# Design review: a minibinder for a DUF4258 domain-containing protein

The target was a DUF4258 domain-containing protein from Actinomycetota.

Target sequence: MTADYNFTVAGLRRVLSRDLSPAAVWQVLGSDRRVIRRADPYVLVIGISDTGDYLAVLVQPAGEDDGEDLGWDVVDARPLDEQEREAFNKITGRTP

Starting binder: SEEVERILRILARDFIELVERYPIDDERYRERIRKLLSPFYAVLKEEGMSEEAVKKLAEIFDSLLDIYAEEKAREEAEEAQ

This is the structural model for those sequences.
């Protein structure tokens, strides 16, 4: 069972303002090759979309409703710069 | 407006990618796609798209989702024969 991710309106607006594809963000969040970093209350999910875009996706817990986990809010995303892509490839064993 | 047009192009592209990539003959995935589209409608309204136009847009994407799901189910039935 995969985690449930939903954009906040503000998060979607930020992603669109960077001319990024929300579908690509979704692909990164579902990727097998992800680097996860915690920065309470946020989690940073770094990965590659199906079209090869390296993205850092910022999520936070959406909370609960009536005992049910509401999953994660996507609050921001951005592309990686060259040094960040190189570091990601080294950590994950990916070649360009 | 120019911003509305840009957002609509992204929405249309993403919608097509989602319906092609995911098993949308499964209602669970159709519901997830509707949830992904919902904040787009909010942003479009904030950028000046009228409430009526946004309602029509939502109805169009909902209908398209059903059409694509039906087509996918038909293709899978043919492959199983």
């Amino acid at each position: 069972m995969t985690a449930d991710y939903n954009f906040t309106v503000a998060g979607l607006r930020r992603v669109l303002s960077r001319d990024l594809s929300p579908a690509a963000v979704w692909q990164v969040l579902g990727s097998d090759r992800r680097v996860i970093r915690r920065a309470d209350p946020y989690v940073l999910v770094i990965g590659i979309s199906d079209t090869g875009d390296y993205l850092a996706v910022l999520v936070q817990p959406a909370g609960e409703d009536d005992g049910e986990d509401l999953g994660w809010d996507v609050v921001d995303a951005r592309p990686l710069d060259e040094q960040e892509r190189e570091a990601f490839n080294k950590i994950t064993g990916r070649t360009p | 407006s120019e911003e509305v047009e840009r957002i609509l192009r992204i929405l249309a592209r993403d919608f097509i990618e989602l319906v092609e990539r995911y098993p949308i003959d499964d209602e669970r995935y159709r519901e997830r796609i509707r949830k992904l589209l919902s904040p787009f409608y909010a942003v479009l309204k904030e950028e000046g798209m009228s409430e009526e136009a946004v309602k029509k847009l939502a109805e169009i994407f909902d209908s398209l989702l059903d059409i694509y799901a039906e087509e996918k189910a038909r293709e899978e039935a043919e492959e199983a024969q």

All structures and binding outcomes described here were computed predictions, not measurements.

## The target's V9–L16 helix and N-terminal loop

The first variant made one change, V43→L, in the binder's second helix, where valine only grazed target V9, L12, R13 and L16. With leucine, the binder was expected to bind more tightly, and it became the incumbent. L43 packed against target V9, L12 and R13, so its extra reach probably closed a gap along that helix.

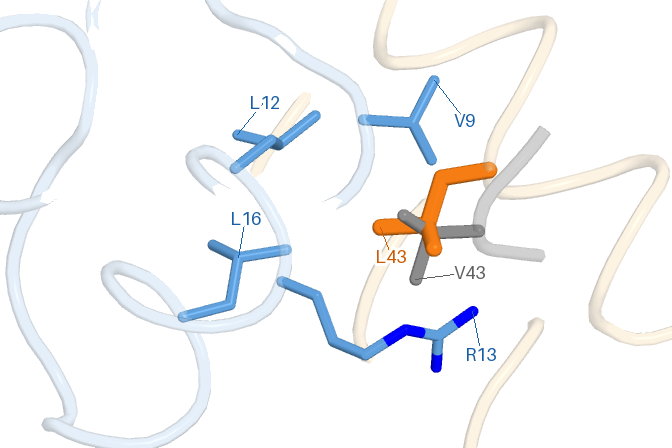
V43→L beside target V9, L12, R13 and L16, with the old side chain gray, the new one orange and target residues blue. Each close-up shows one of several predicted models, with close polar atoms joined by dashes; the text counts only contacts that most of the models share.

Next came D25→S, R32→Q, K35→R and P39→A. Binder D25 lay in a loop without a steady target contact. In the second helix, R32 brushed target M1, K35 formed a salt bridge with target D4, and P39 rested on target F7 and L12. The variant gave a predicted affinity gain, and all four changes were kept. Q32 hydrogen-bonded to the backbone of target Y5 and packed on W26, while R35 hydrogen-bonded to target N6. S25 made no lasting contact and A39 touched only lightly. A better hold on the target's loop may have helped, as may removing a helical proline, but the contributions could not be separated.

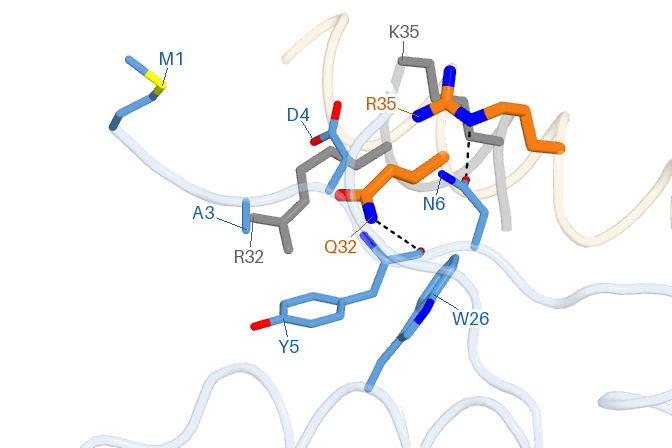
R32→Q and K35→R with target M1, A3, D4, Y5, N6 and W26.

## The surface around target L12, P22 and A23

E17→Q and F40→W were tried together. Binder E17, in the first helix, lay against target A23, and F40, in the second, covered target L12, L16 and P22. Compared with the incumbent, the variant showed a predicted loss of affinity and was dropped. W40 reached the same residues as phenylalanine, but Q17 barely met A23, and binder L36 lost target P22. Despite new packing by binder Y22 and A39, the larger ring may have displaced its neighbors, or the looser contact at 17 may have mattered.

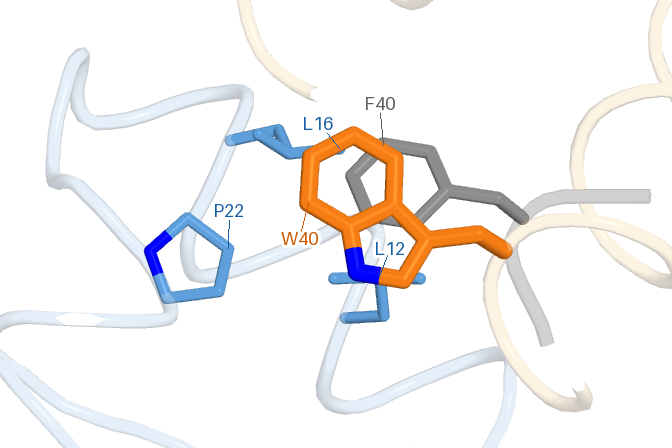
F40→W with target L12, L16 and P22.

Another variant combined I10→F, R21→E, A42→F and L43→T. Binder I10 packed on target L16, R21 paired with target D50, A42 met target V9, and L43 lay on target L12 and R13. With these changes, the binder was expected to bind far less tightly, and the incumbent stayed. No reliable pose emerged, so any explanation was conjecture. Two new rings could have crowded the interface, glutamate could have repelled D50, and threonine lacked leucine's hydrophobic reach.

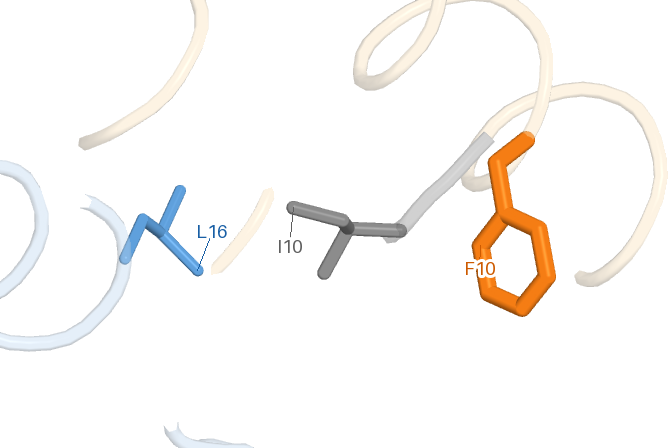
I10→F near target L16, with the variant laid onto the incumbent's pose.

E17→I and E31→R replaced two binder glutamates, the first touching target A23 and the second without a regular partner. The predicted result was an affinity gain, and this variant became the incumbent. I17 still packed on A23, R31 formed a salt bridge with target D4, and Q32 also settled against D4, although binder L36 left target W26. Isoleucine plausibly suited A23's methyl group, and arginine the acidic loop, but neither was tested alone.

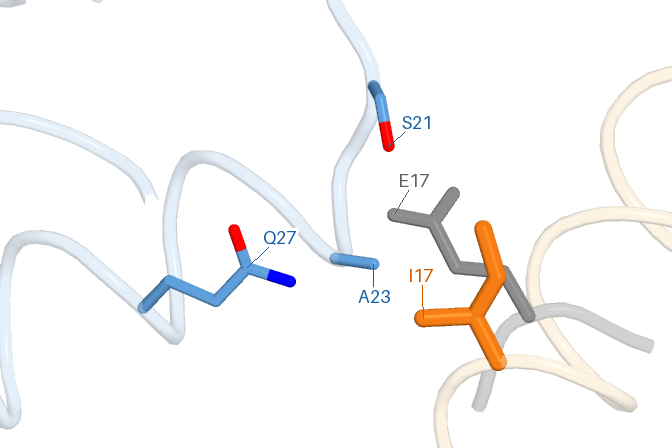
E17→I with target S21, A23 and Q27.

R13→K, L18→F, Y22→I and F40→Y followed. The binder's R13 skimmed target S21, L18 packed on target A23 and W26, the loop residue Y22 lay on W26, and F40 met target L12 and P22. Against the incumbent, predicted affinity was essentially unchanged, and nothing was carried forward. K13 had no steady contact, F18 and I22 kept their predecessors' partners, and Y40 added target L16. Binder L36 regained W26, while D14 lost its hold on A23. The hydrophobic coverage largely survived, which probably explained the tolerance.

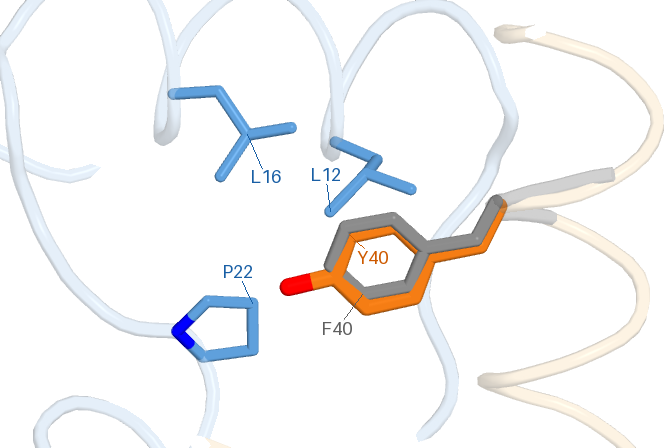
F40→Y with target L12, L16 and P22.

The next variant carried R13→S, R35→K, F40→L and A80→P. Binder R13 lightly touched target S21, R35 hydrogen-bonded to target N6, F40 spanned target L12 and P22, and A80, at the end of the third helix, had no stable contact. This binder was expected to bind much less tightly and was set aside. L40 reached L12 but not P22, K35 touched N6 without the hydrogen bond, and binder I17 lost target A23. S13 and P80 had no steady partners. The smaller side chain at 40 was a plausible cause, since it left the hydrophobic surface less covered.

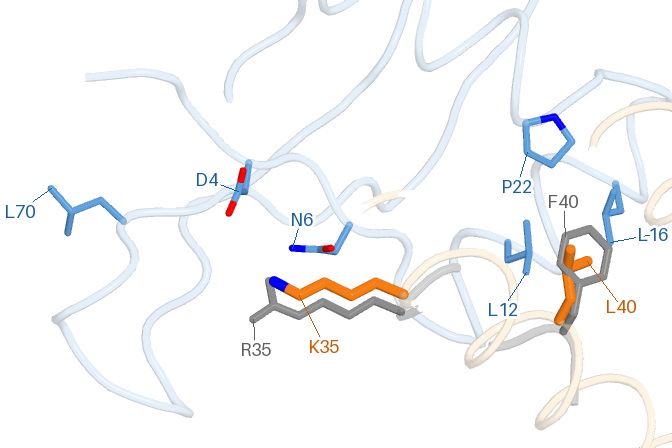
R35→K and F40→L with target D4, N6, L12, L16, P22 and L70.

R13→I and Y22→M altered the binder's faint contact with target S21 and its loop's packing on target W26. The variant was predicted to match the incumbent's affinity and was not adopted. I13 had no consistent contact, while M22 lay on target W26 and M1. Binder D14 and L36 gained packing, but R31 lost its salt bridge and I33 left W26. These shifts may have balanced, with methionine serving much as tyrosine had.

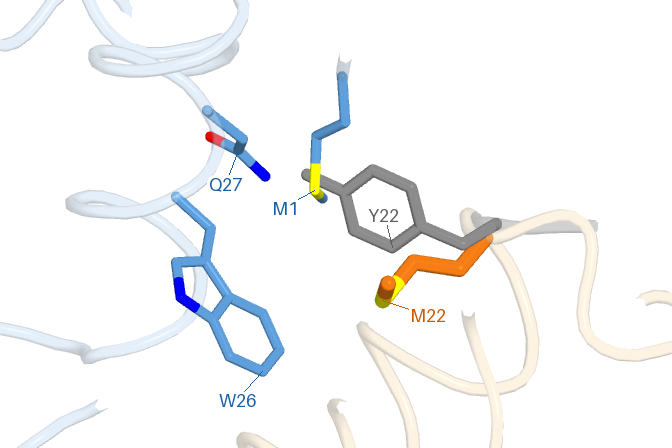
Y22→M with target M1, W26 and Q27.

F40→R and L43→M changed neighboring residues on one face of the binder's second helix, which had packed on target L12 and P22, and on L12 and R13, respectively. Relative to the incumbent, the variant showed a large predicted loss of affinity and was discarded. The complex could not be modelled with confidence. Burying arginine's charge against leucine and proline seemed the likelier problem, though methionine could not be cleared.

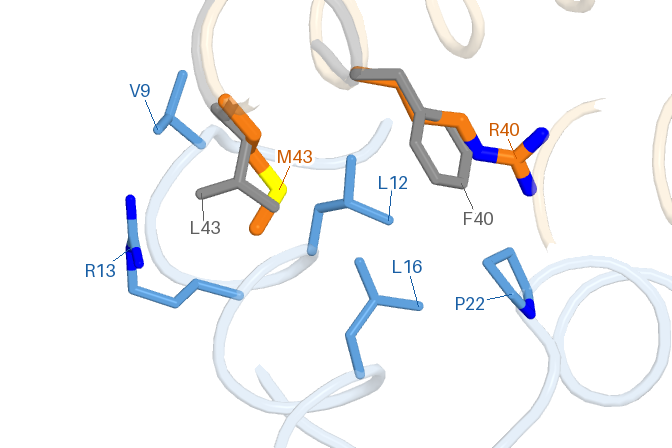
L43→M and F40→R with target V9, L12, R13, L16 and P22.

## The polar contacts at target D4, Y5, N6 and R13

Y22→Q, R28→E, Q32→Y and E46→R came as a set. Binder Y22 packed on target W26, R28 grazed target T2, and E46 formed a salt bridge with target R13. Q32 touched target D4 and W26 and bonded to the Y5 backbone. With this set, the binder was expected to bind far less tightly, so the incumbent remained. Y32 kept only W26, Q22 traded W26 for a hydrogen bond to target D50, E28 brushed target M1, and R46 packed on target V9. Binder R31 lost D4 and I33 lost W26. Giving up the Y5 bond and two salt bridges probably outweighed the new contacts.

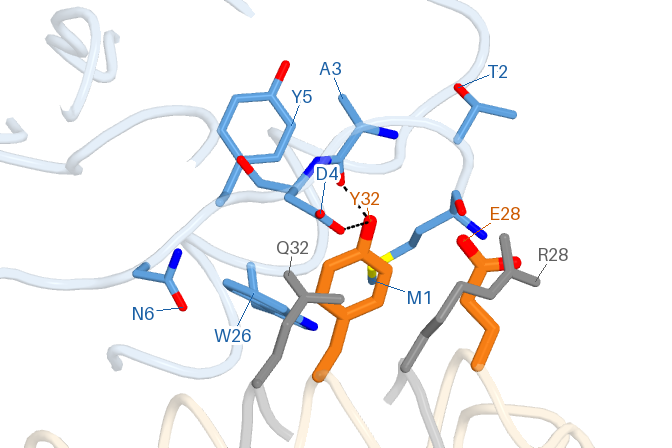
Q32→Y and R28→E with target M1, T2, A3, D4, Y5, N6 and W26.

R28→N, R35→N and E46→L removed three charges from the binder's second helix. R28 had just reached target T2, R35 had bonded to target N6, and E46 had paired with target R13. The prediction was parity in affinity, and the changes were not kept. N35 preserved the N6 hydrogen bond, N28 had no steady contact, and L46 only skimmed target V9 and R13. The salt bridge at 46 therefore seemed dispensable, at least in this combination.

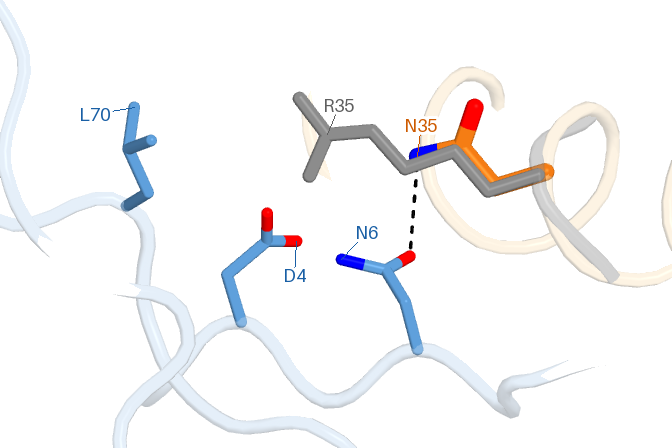
R35→N with target D4, N6 and L70.

R35→K was then tested alone, replacing the binder arginine that hydrogen-bonded to target N6. In comparison with the incumbent, the binder showed no real change in predicted affinity, and arginine stayed. K35 packed on N6 without bonding to it. That bond evidently added little, and this change was unlikely to explain the earlier loss with R13→S, F40→L and A80→P.

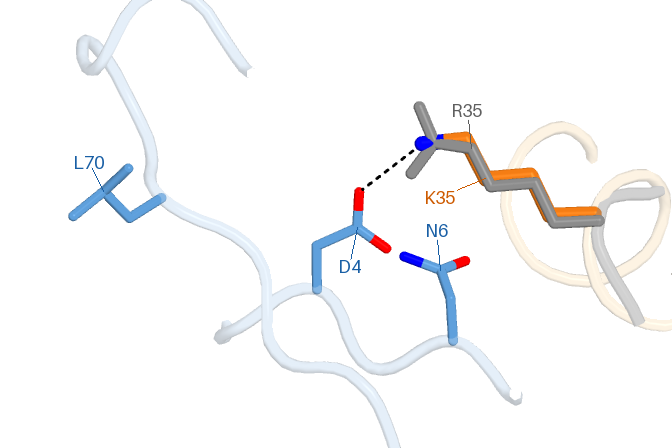
R35→K with target D4, N6 and L70.

I17→M and E46→R changed the binder residues that packed on target A23 and paired with target R13. With both, the binder was expected to bind less tightly, and it was not retained. M17 only grazed target S21 and A23, while R46 lay on target V9 with its positive charge close to R13. Binder R35 lost its N6 bond, and L36 regained target W26. Since neutral leucine had been tolerated at 46, repulsion was a likelier cost than the missing salt bridge. Weaker packing at 17 may also have contributed.

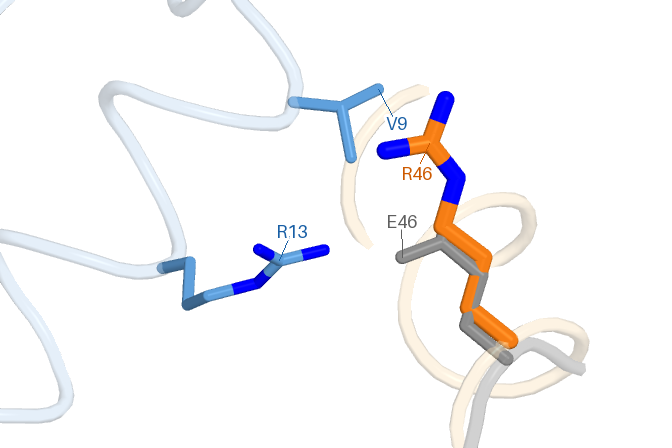
E46→R with target V9 and R13.

## Around target W26

Q32→H and L36→M sat a turn apart in the binder's second helix. Q32 touched target D4 and W26 and bonded to the Y5 backbone, and L36 packed on target F7 and P22. The variant gave a large predicted drop in affinity and was rejected. H32 kept the packing but not the hydrogen bond, M36 reached only F7, and binder I17 lost target A23. Either the missing backbone bond or the thinner cover over P22 and A23 could have been responsible.

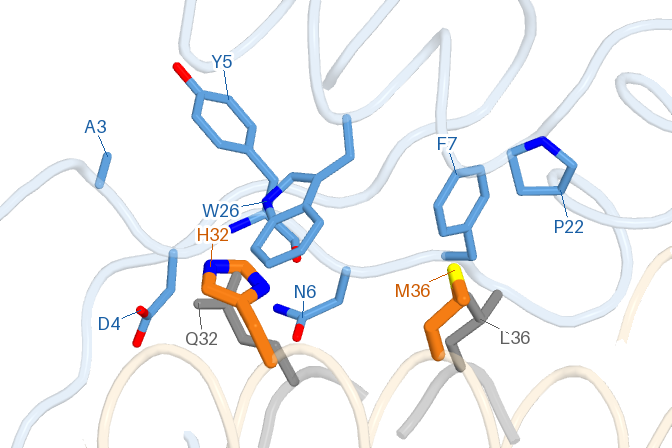
Q32→H and L36→M with target A3, D4, Y5, N6, F7, P22 and W26.

I7→M, R31→V, Q32→N and F40→Q were made together. Binder I7, in the first helix, packed on target L16, R31 paired with target D4, Q32 held target D4, Y5 and W26, and F40 covered target L12 and P22. Measured against the incumbent, predicted affinity fell sharply, and the variant went no further. M7 barely reached L16, V31 lost D4, and Q40 kept only L12. N32 stayed on W26 but bonded to target T2 in place of Y5, perhaps because it was shorter than glutamine. Every changed position gave up some contact, so none could be singled out.

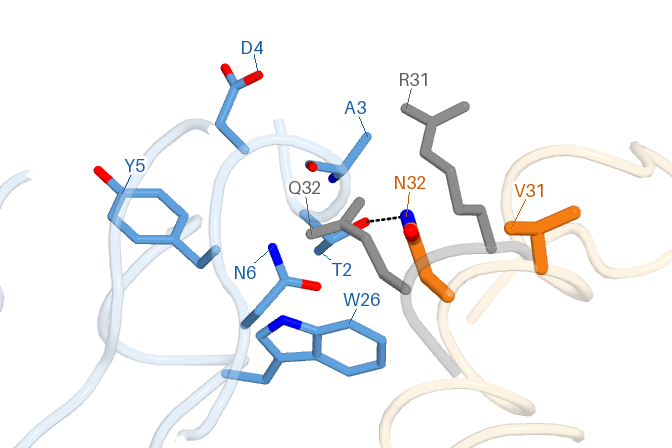
Q32→N and R31→V with target T2, A3, D4, Y5, N6 and W26.

E20→K, I33→L and A42→V formed another variant. Binder E20, in the first helix, had no steady target contact. In the second, I33 packed on target W26 and A42 just touched target V9. With these changes, the binder was expected to bind more tightly, and all three were kept. V42 packed on V9, L33 only brushed W26, and K20 still had no partner. Binder R28 now packed on target T2 and hydrogen-bonded to the T2 and A3 backbone. Valine's added bulk and this closer hold on the loop were plausible reasons, though the contacts did not show which change moved R28.

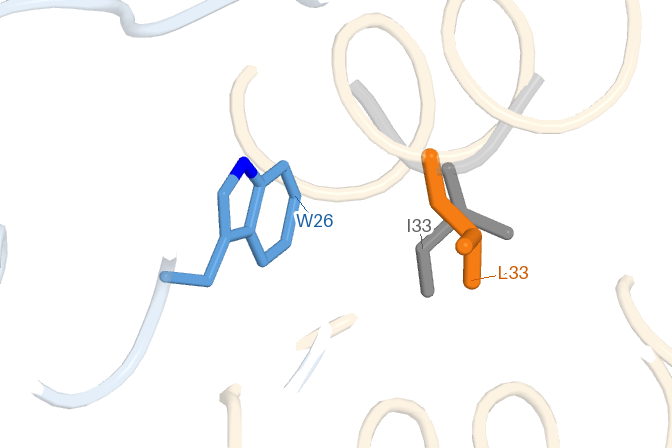
I33→L with target W26.

## What the predictions favored

That variant was the best overall, with predicted binding far stronger than the starting binder's and a confidently modelled interface. It carried E17→I, E20→K, D25→S, E31→R, R32→Q, I33→L, K35→R, P39→A, A42→V and V43→L.

Final binder: SEEVERILRILARDFIILVKRYPISDERYRRQLRRLLSAFYVLLKEEGMSEEAVKKLAEIFDSLLDIYAEEKAREEAEEAQ

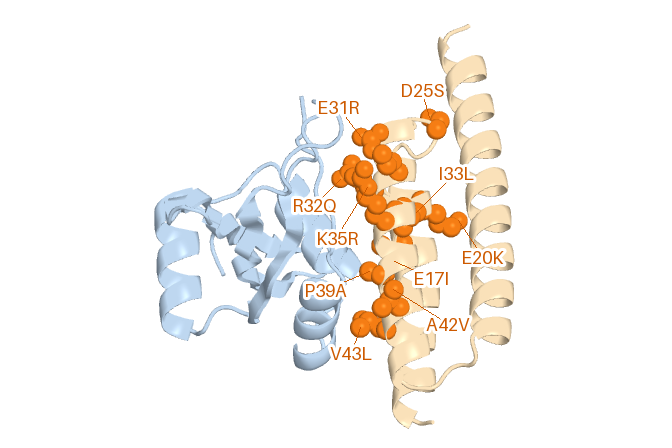
The final complex, with the target pale blue, the binder pale orange and the side chains that differ from the start as orange spheres.

The predictions favored close hydrophobic cover of target V9, L12, L16, P22, A23 and W26. Leucine at binder position 43 was the only gain isolated as a single change, so the other preferences were inferred from combinations. Position 40 suited phenylalanine or tyrosine, while variants with tryptophan, leucine, glutamine or arginine there lost predicted affinity. Binder L36 and V42 flanked this core, I7 and I10 covered target L16, and I17 held target A23 better than glutamine or methionine did. At target W26, binder position 18 accepted leucine or phenylalanine, and 22 accepted tyrosine, isoleucine or methionine.

Along the target's N-terminal loop, the models favored binder Q32 bonded to the Y5 backbone, with R28 and R31 near the acidic D4. Every replacement of Q32 lost that bond and came with a large predicted loss, always alongside other changes. Binder position 35 tolerated arginine, lysine or asparagine. The final model also retained binder R6, D14, R21 and E46 against target D19, S21, D50 and R13, respectively, although 46 did not seem to need its charge. The predictions argued against a positive charge facing target R13, polar side chains in the hydrophobic core, and changes that uncovered target P22 or A23.